# Side-chain replacements in a minibinder against an IS200/IS605 family transposase

The target was an IS200/IS605 family transposase from the Terrabacteria group.

Target sequence: MPKSCTYVYVHFVWATWDRQPFITPDIEEPIYQCIAEKCHELQCGLLVIGGIADHVHVLARLHPTVSIAKLAKGMKGGSSHLMTHMIKQATPFRWQGCYGAFSVSQSHVRSVNDYIKHQKQRHAQDKLWPLLETCEEYADPNL

Starting binder sequence: MLTEEEKVRLKLKEYEGLYTILEKKPRYFKVRVQLDPDDTTNVYIVEINFNKDGRMTEVLGRPEQ

This is the structural model for those sequences.
Amino acid sequence: MPKSCTYVYVHFVWATWDRQPFITPDIEEPIYQCIAEKCHELQCGLLVIGGIADHVHVLARLHPTVSIAKLAKGMKGGSSHLMTHMIKQATPFRWQGCYGAFSVSQSHVRSVNDYIKHQKQRHAQDKLWPLLETCEEYADPNL
Amino acid sequence: MLTEEEKVRLKLKEYEGLYTILEKKPRYFKVRVQLDPDDTTNVYIVEINFNKDGRMTEVLGRPEQ
């Protein structure tokens, strides 16, 4: 039997369609709880969820049988369904189609956890890591 | 309209001088990115995928080590 166990930590990031600020404070808790439940359903360990009104960060420990794509789509799909039932607007809630996923070395898990936990403060103070903030290209505001 | 390569370079604009495009294929780029200018060991291999409409679908990063 192998004596070592490889832990795969992944930082996921994705945004709302057209960066609409759909995640208000009263919607945030139910949506984060839904995402946490999807992580548990797929046997992945949730470390932290954070974000502001137009995007979400998740740091999770991936189960060996679950791909990055499967977890990302599970989290986005489940929360999209919930948001559609809660928002009740003429325009349906949508996530962007793109997502970012970044494997995190064991030595950086703590710093990434802190980064995600304090998303609201970091955005207010403009103390961000640009590669990790969105998966969309930055220069297409007119589409 | 931006080409796929132009979209990749724009996404990495703040990493000018800290990245190298390693592979270019239809709808796919592999890029080596140093995330911290003061830490040469903090390097990611980033794979950027596009769909047929020229939109990014996945941005996947992993430490080079």

All structures and changes in binding described here were predicted by computation, and none was confirmed by measurement.

## Lys11Tyr, Leu22Ile and Gly61Met

With Lys11Tyr, Leu22Ile and Gly61Met in the binder, the complex was predicted to be far less stable. No reliable binding arrangement emerged. Originally, Lys11 had contacted target Thr134 and Cys135, Leu22 had no lasting contact, and Gly61 had formed backbone hydrogen bonds with target Ala101 and Ser103. Methionine may have crowded this strand pairing, but its effect was not isolated.

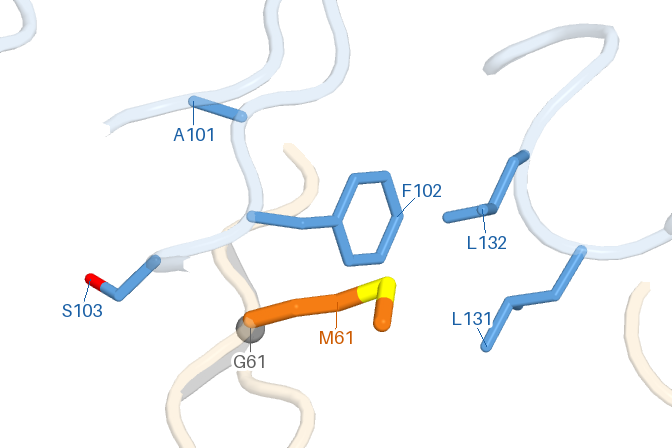
Gly61Met overlaid on the earlier pose near target Ala101, Phe102 and Ser103, with the old side chain gray, the new one orange and target residues blue. Throughout, dashed lines are the polar contacts of just the one model drawn; some don't hold up in repeat predictions, and the text doesn't count them.

## Lys7Arg and Glu58Lys

When Lys7Arg and Glu58Lys were introduced into the parent sequence, predicted binding declined. The binder could not be placed with confidence. Lys7 had only grazed target Glu137, whereas Glu58 had rested against target Tyr99 and hydrogen-bonded to it, making the charge reversal at 58 the likelier cause.

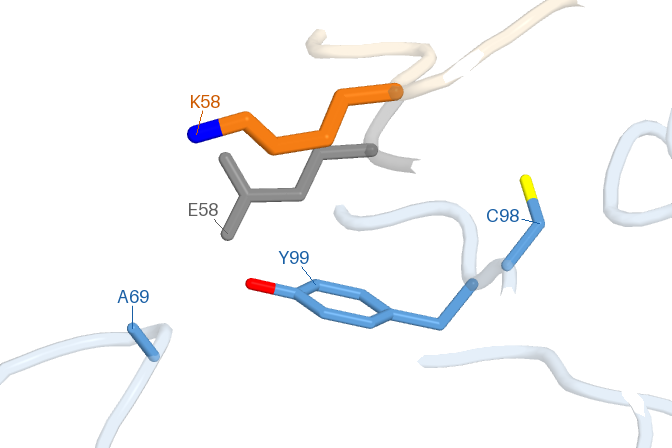
Glu58Lys beside target Ala69, Cys98 and Tyr99.

## Lys11Tyr

Lys11Tyr alone was classified as affinity-enhancing in the prediction. This helix position kept its contact with target Cys135, while its hydrogen bond moved from the backbone of target Thr134 to that of Leu131. The ring also lay against Leu131, and binder Met56 gained contact with target Cys98. Tyrosine probably suited the site by combining a broad nonpolar face with a hydroxyl group. This design became the parent sequence.

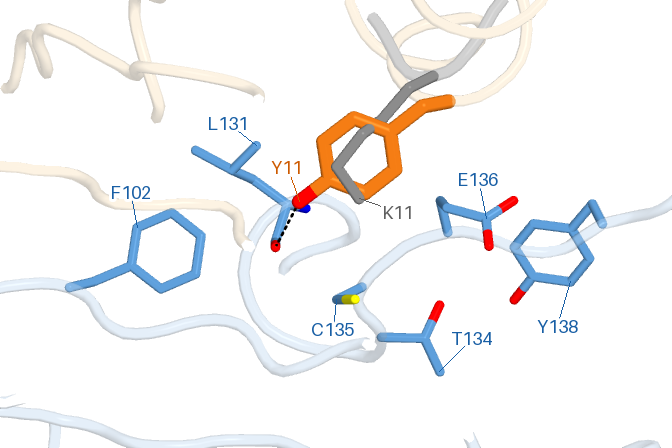
Lys11Tyr among target Phe102, Leu131, Thr134 and Cys135.

## Thr57Trp

In modelled binding, the Thr57Trp variant was essentially unchanged. Both residues paired with target Tyr99 through the backbone, which may explain why the much larger side chain was tolerated. Binder Met56 lost contact with target Cys98, and the replacement was not kept.

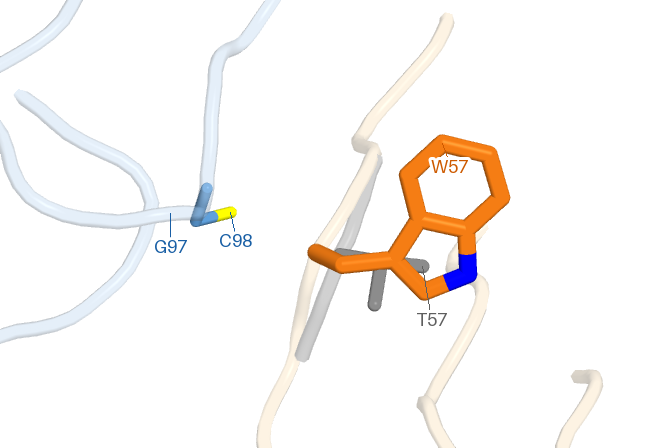
Thr57Trp near target Gly97 and Cys98.

## Val43Ile

With Val43Ile, the complex was expected to be about as stable as before. Neither side chain at this strand position touched the target consistently, and the parent sequence was retained.

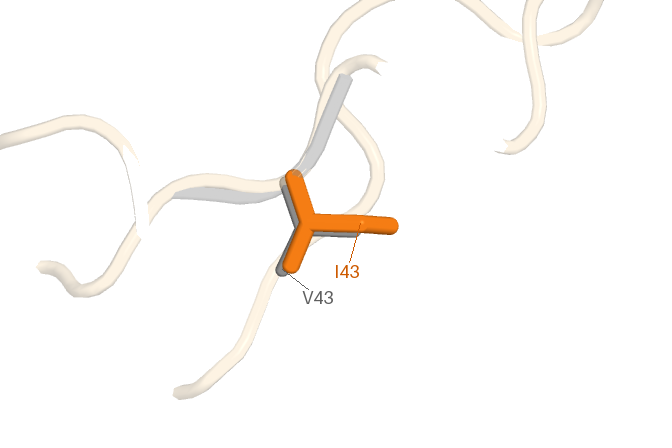
Val43Ile, with no target residue close enough to be drawn.

## Leu2Arg and Arg62His

When Leu2Arg and Arg62His were introduced, predicted binding held steady. Unlike leucine, Arg2 brushed target Ala139, Asp140 and Pro141, while position 62 remained marginally in touch with target Ser103. Binder Tyr11 gained contact with target Thr134. These small changes brought no clear benefit, and neither replacement was kept.

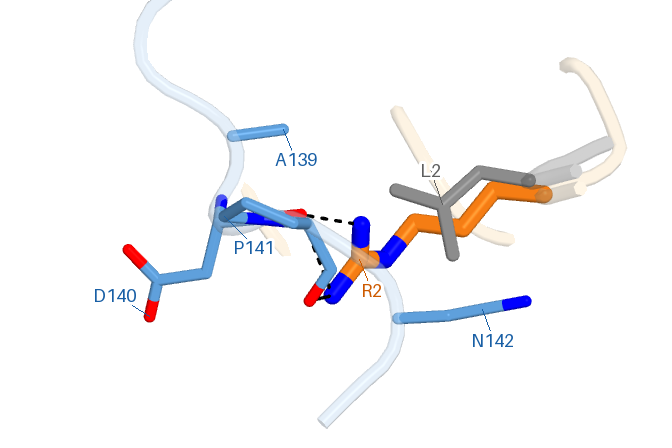
Leu2Arg near target Ala139, Asp140 and Pro141.

## Val59Met and Arg62Val

The Val59Met and Arg62Val mutant was predicted to have greatly reduced affinity. Met59 preserved the backbone pairing with target Tyr99 and Ala101 and the contact with Cys135, but exchanged Phe102 for Cys98. Position 62 still only skimmed target Ser103.

Binder Leu35 gained target Leu132, but binder Tyr11 lost its hydrogen bond and Met56 lost target Cys98. Compact, branched valine probably fitted position 59 better than the longer methionine, although the replacements were not tested separately.

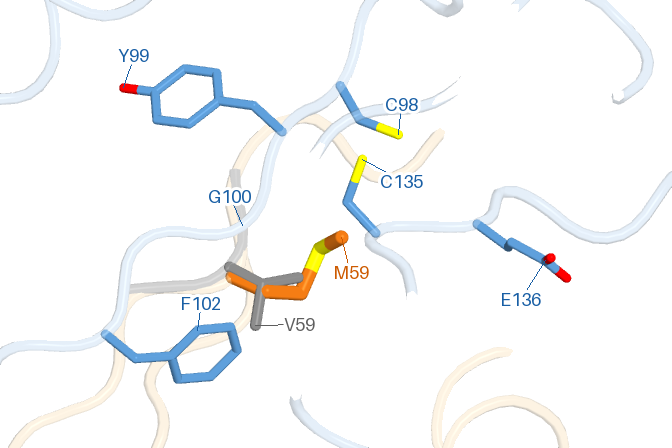
Val59Met among target Cys98, Tyr99, Phe102 and Cys135.

## Tyr44Ile

In computed binding, the Tyr44Ile variant was severely impaired. Tyrosine on this strand had lain against target Phe102 and hydrogen-bonded to the backbone of Ser103. Isoleucine touched Phe102 and Leu131 but had no hydroxyl to offer. Binder Tyr11 also lost its hydrogen bond, though Lys7 gained target Tyr138. Nonpolar contact alone was apparently insufficient here.

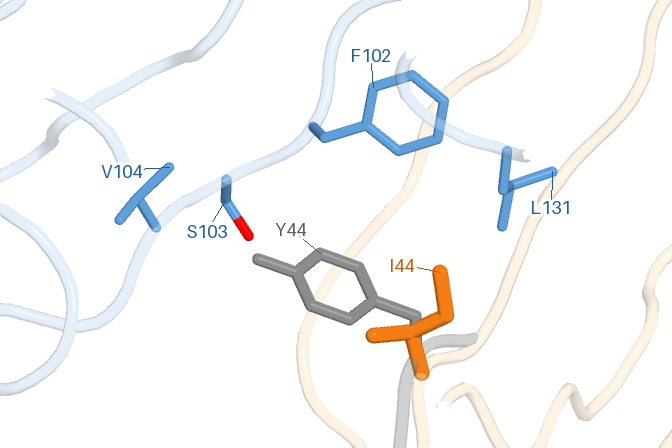
Tyr44Ile beside target Phe102, Ser103 and Leu131.

## Gly61Asn

With Gly61Asn, the complex was predicted to be far less stable. The model gave no dependable placement for the binder. Glycine had paired with the backbone of target Ala101 and Ser103. Together with the earlier methionine design, this suggested that the pairing left little room for a side chain or required glycine's conformational freedom.

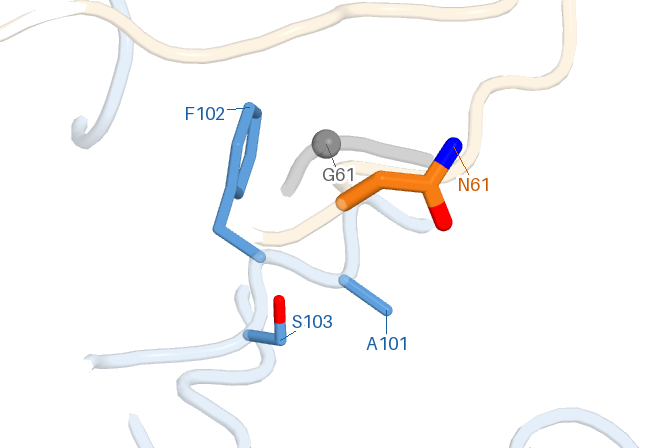
Gly61Asn overlaid on the earlier pose beside target Ala101, Phe102 and Ser103.

## Tyr15Val, Val46Thr and Glu58Leu

When Tyr15Val, Val46Thr and Glu58Leu were introduced, predicted binding fell sharply. The arrangement of the complex became uncertain. Tyr15 had covered target Pro130 and Leu131 and bonded to the Leu131 backbone, while Val46 had lightly touched target Phe102 and Leu131. Neither Val15 nor Leu58 could supply the side-chain hydrogen bond of its predecessor, so either or both could have contributed.

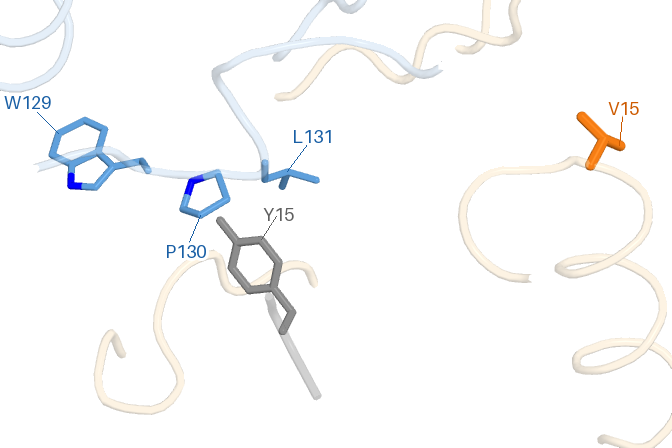
Tyr15Val overlaid on the earlier pose near target Trp129, Pro130 and Leu131.

## Glu58Trp

Glu58Trp was classified as strongly affinity-reducing in the prediction. No trustworthy model of the complex resulted. As with lysine and leucine, the carboxylate available to bond with target Tyr99 was gone. This single replacement supported the inference that the site favored a hydrogen-bond acceptor, although tryptophan's bulk may also have interfered.

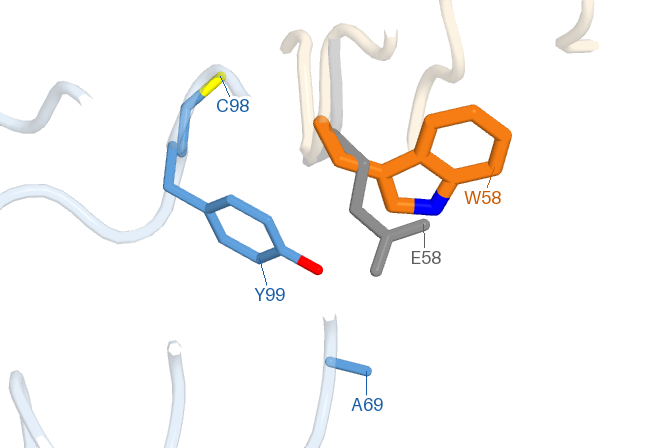
Glu58Trp beside target Ala69, Cys98 and Tyr99.

## Gln34Pro and Arg55Lys

In modelled binding, the variant with Gln34Pro and Arg55Lys was greatly improved. Pro34 lightly touched target Leu131, where glutamine had made no lasting contact, and loop position 55 still only grazed target Glu137.

The larger change was next to the proline: binder Leu35 gained target Trp129 and Leu132, and binder Asp36 also reached Trp129. Proline restricts the backbone and may have positioned this loop against the target, but its contribution was not isolated. Both replacements entered the parent sequence.

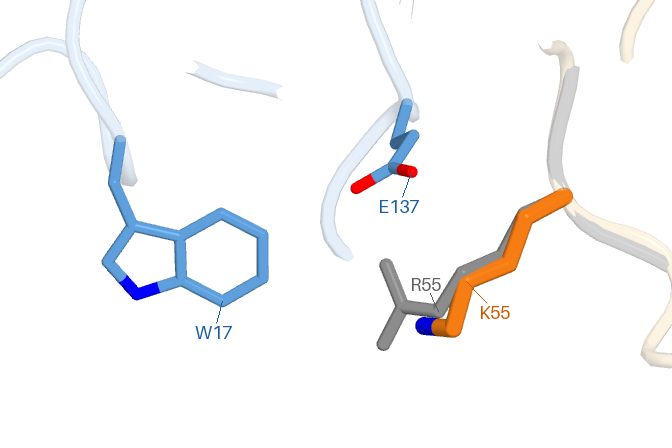
Arg55Lys near target Trp17 and Glu137.

## Glu4Pro, Leu10Lys and Val43Ile

With Glu4Pro, Leu10Lys and Val43Ile, the complex was expected to be more stable. Positions 4 and 43 had no persistent target contact before or after, and helix position 10 lost its contact with target Tyr138. The contacts therefore did not explain the gain. All three replacements were carried forward.

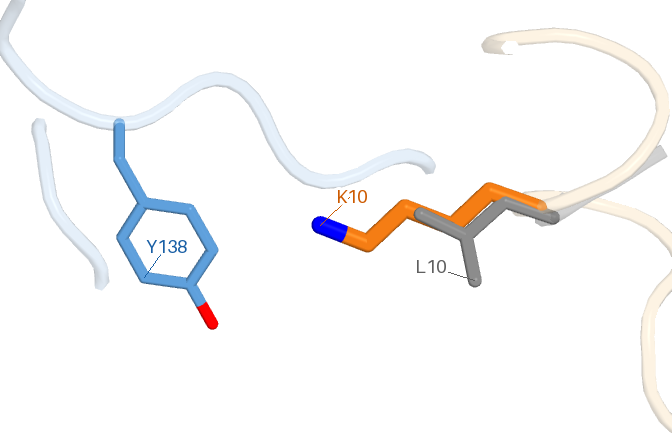
Leu10Lys near target Tyr138.

## Glu14Met and Pro37Trp

When Glu14Met and Pro37Trp were introduced, predicted binding declined steeply. Both original loop residues had rested against target Pro130. Met14 still did, but Trp37 did not, and binder Tyr44 lost its hydrogen bond to target Ser103. Removing proline may have reshaped its loop, though the loss of glutamate could also have mattered.

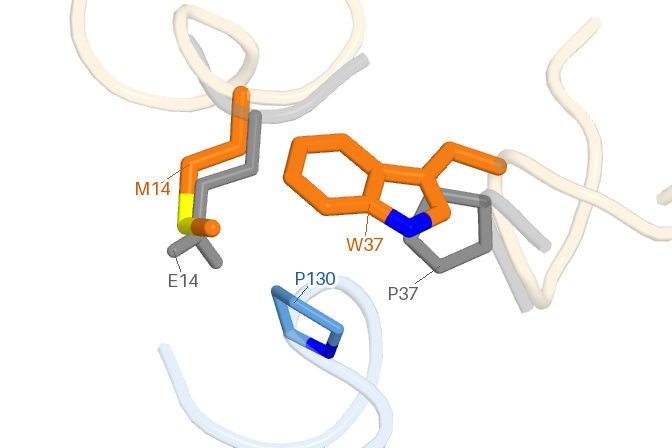
Glu14Met and Pro37Trp around target Pro130.

## Met56Phe

Met56Phe was predicted to be affinity-neutral. In this loop, phenylalanine preserved the contacts with target Cys98 and Cys135 and added contact with Glu137, including a hydrogen bond from the binder backbone. Binder Val46 also gained target Phe102. Either hydrophobic side chain seemed adequate despite these additions, and methionine was retained.

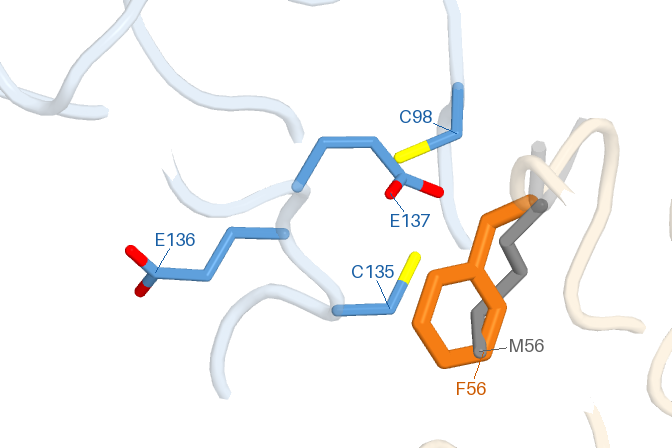
Met56Phe among target Cys98, Cys135 and Glu137.

## Leu12Thr, Glu14Leu and Arg62Ser

In computed binding, the variant with Leu12Thr, Glu14Leu and Arg62Ser was impaired. Position 12 lost a faint contact with target Leu131, while Leu14 still met target Pro130 and Ser62 still brushed Ser103. Binder Tyr44 gained packing against Ser103, but Tyr11 lost both its hydrogen bond and its contact with target Cys135. Changes nearby may have displaced Tyr11, though no single replacement could be blamed.

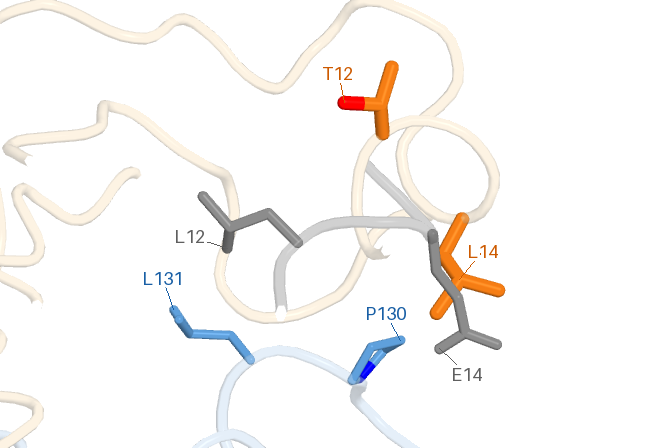
Glu14Leu and Leu12Thr near target Pro130 and Leu131.

## Tyr11Met

With Tyr11Met, the complex was predicted to be less stable. Methionine kept the contact with target Thr134 but lost Leu131, Cys135 and the hydrogen bond. Binder Met56 also lost Cys135, and new contacts from binder Lys10 to target Tyr138 and Lys55 to target Glu137 did not compensate. As with the original lysine, a flexible chain seemed a poorer fit than a ring bearing a hydroxyl.

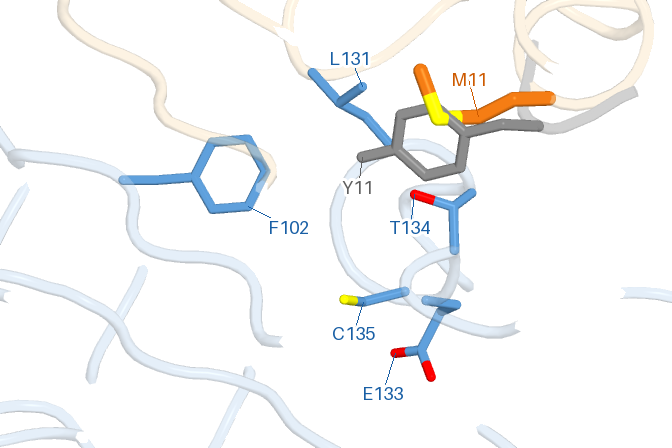
Tyr11Met among target Phe102, Leu131, Thr134 and Cys135.

## Tyr15Trp and Asn42Tyr

When Tyr15Trp and Asn42Tyr were introduced, predicted binding dropped greatly. Trp15 still covered target Pro130 and Leu131 but lost the hydrogen bond to the Leu131 backbone. Tyr42 turned a glancing contact with target His108 into packing and a hydrogen bond, yet binder Tyr11 and Met56 both lost target Cys135. As in the valine design, the missing hydroxyl at 15 was a plausible but unisolated cause.

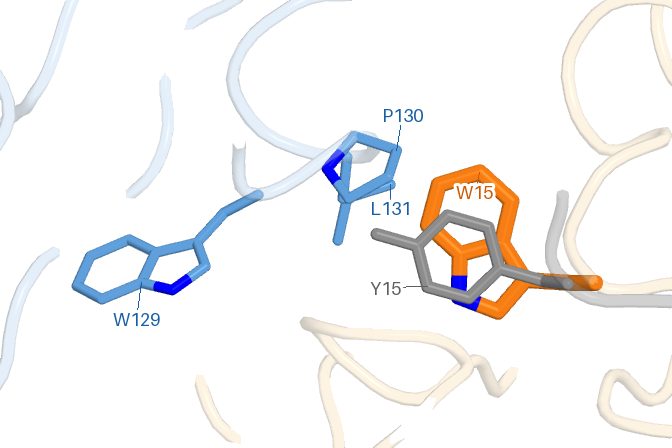
Tyr15Trp beside target Trp129, Pro130 and Leu131.

## The resulting design

The best design carried Glu4Pro, Leu10Lys, Lys11Tyr, Gln34Pro, Val43Ile and Arg55Lys. It was predicted to bind far better than the starting binder, and its interface was modelled with confidence.

Final binder sequence: MLTPEEKVRKYLKEYEGLYTILEKKPRYFKVRVPLDPDDTTNIYIVEINFNKDGKMTEVLGRPEQ

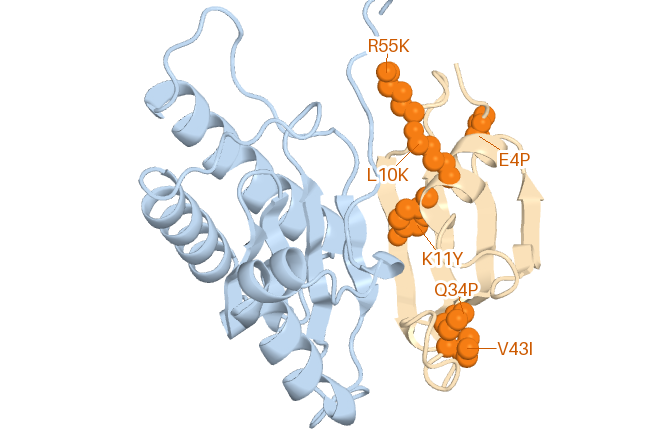
The final complex, with the target pale blue, the binder pale orange and side chains that differ from the start shown as orange spheres.

## What the target wants from a binder

The predictions favored a binder strand, residues 57 to 61, paired with the target backbone at Tyr99, Ala101 and Ser103. Along it, they favored glutamate at 58 to bond with target Tyr99, glycine at 61 and probably compact valine at 59. Position 57 tolerated bulk, and either methionine or phenylalanine served at 56 against target Cys98 and Cys135.

They also favored tyrosines at binder positions 11, 15 and 44, each combining packing with a hydrogen bond to the target backbone, at Leu131 for the first two and Ser103 for the last. Binder Glu14 and the loop following Pro34, with Leu35, Asp36 and Pro37, completed the cover of target Trp129, Pro130 and Leu132.

The predictions argued against adding a side chain at 61, removing the carboxylate at 58 or exchanging these tyrosines for residues without a hydroxyl. Nonpolar replacements at 14 appeared only in designs that fared worse, and extra peripheral contacts did not make up for disturbing the central hydrogen bonds.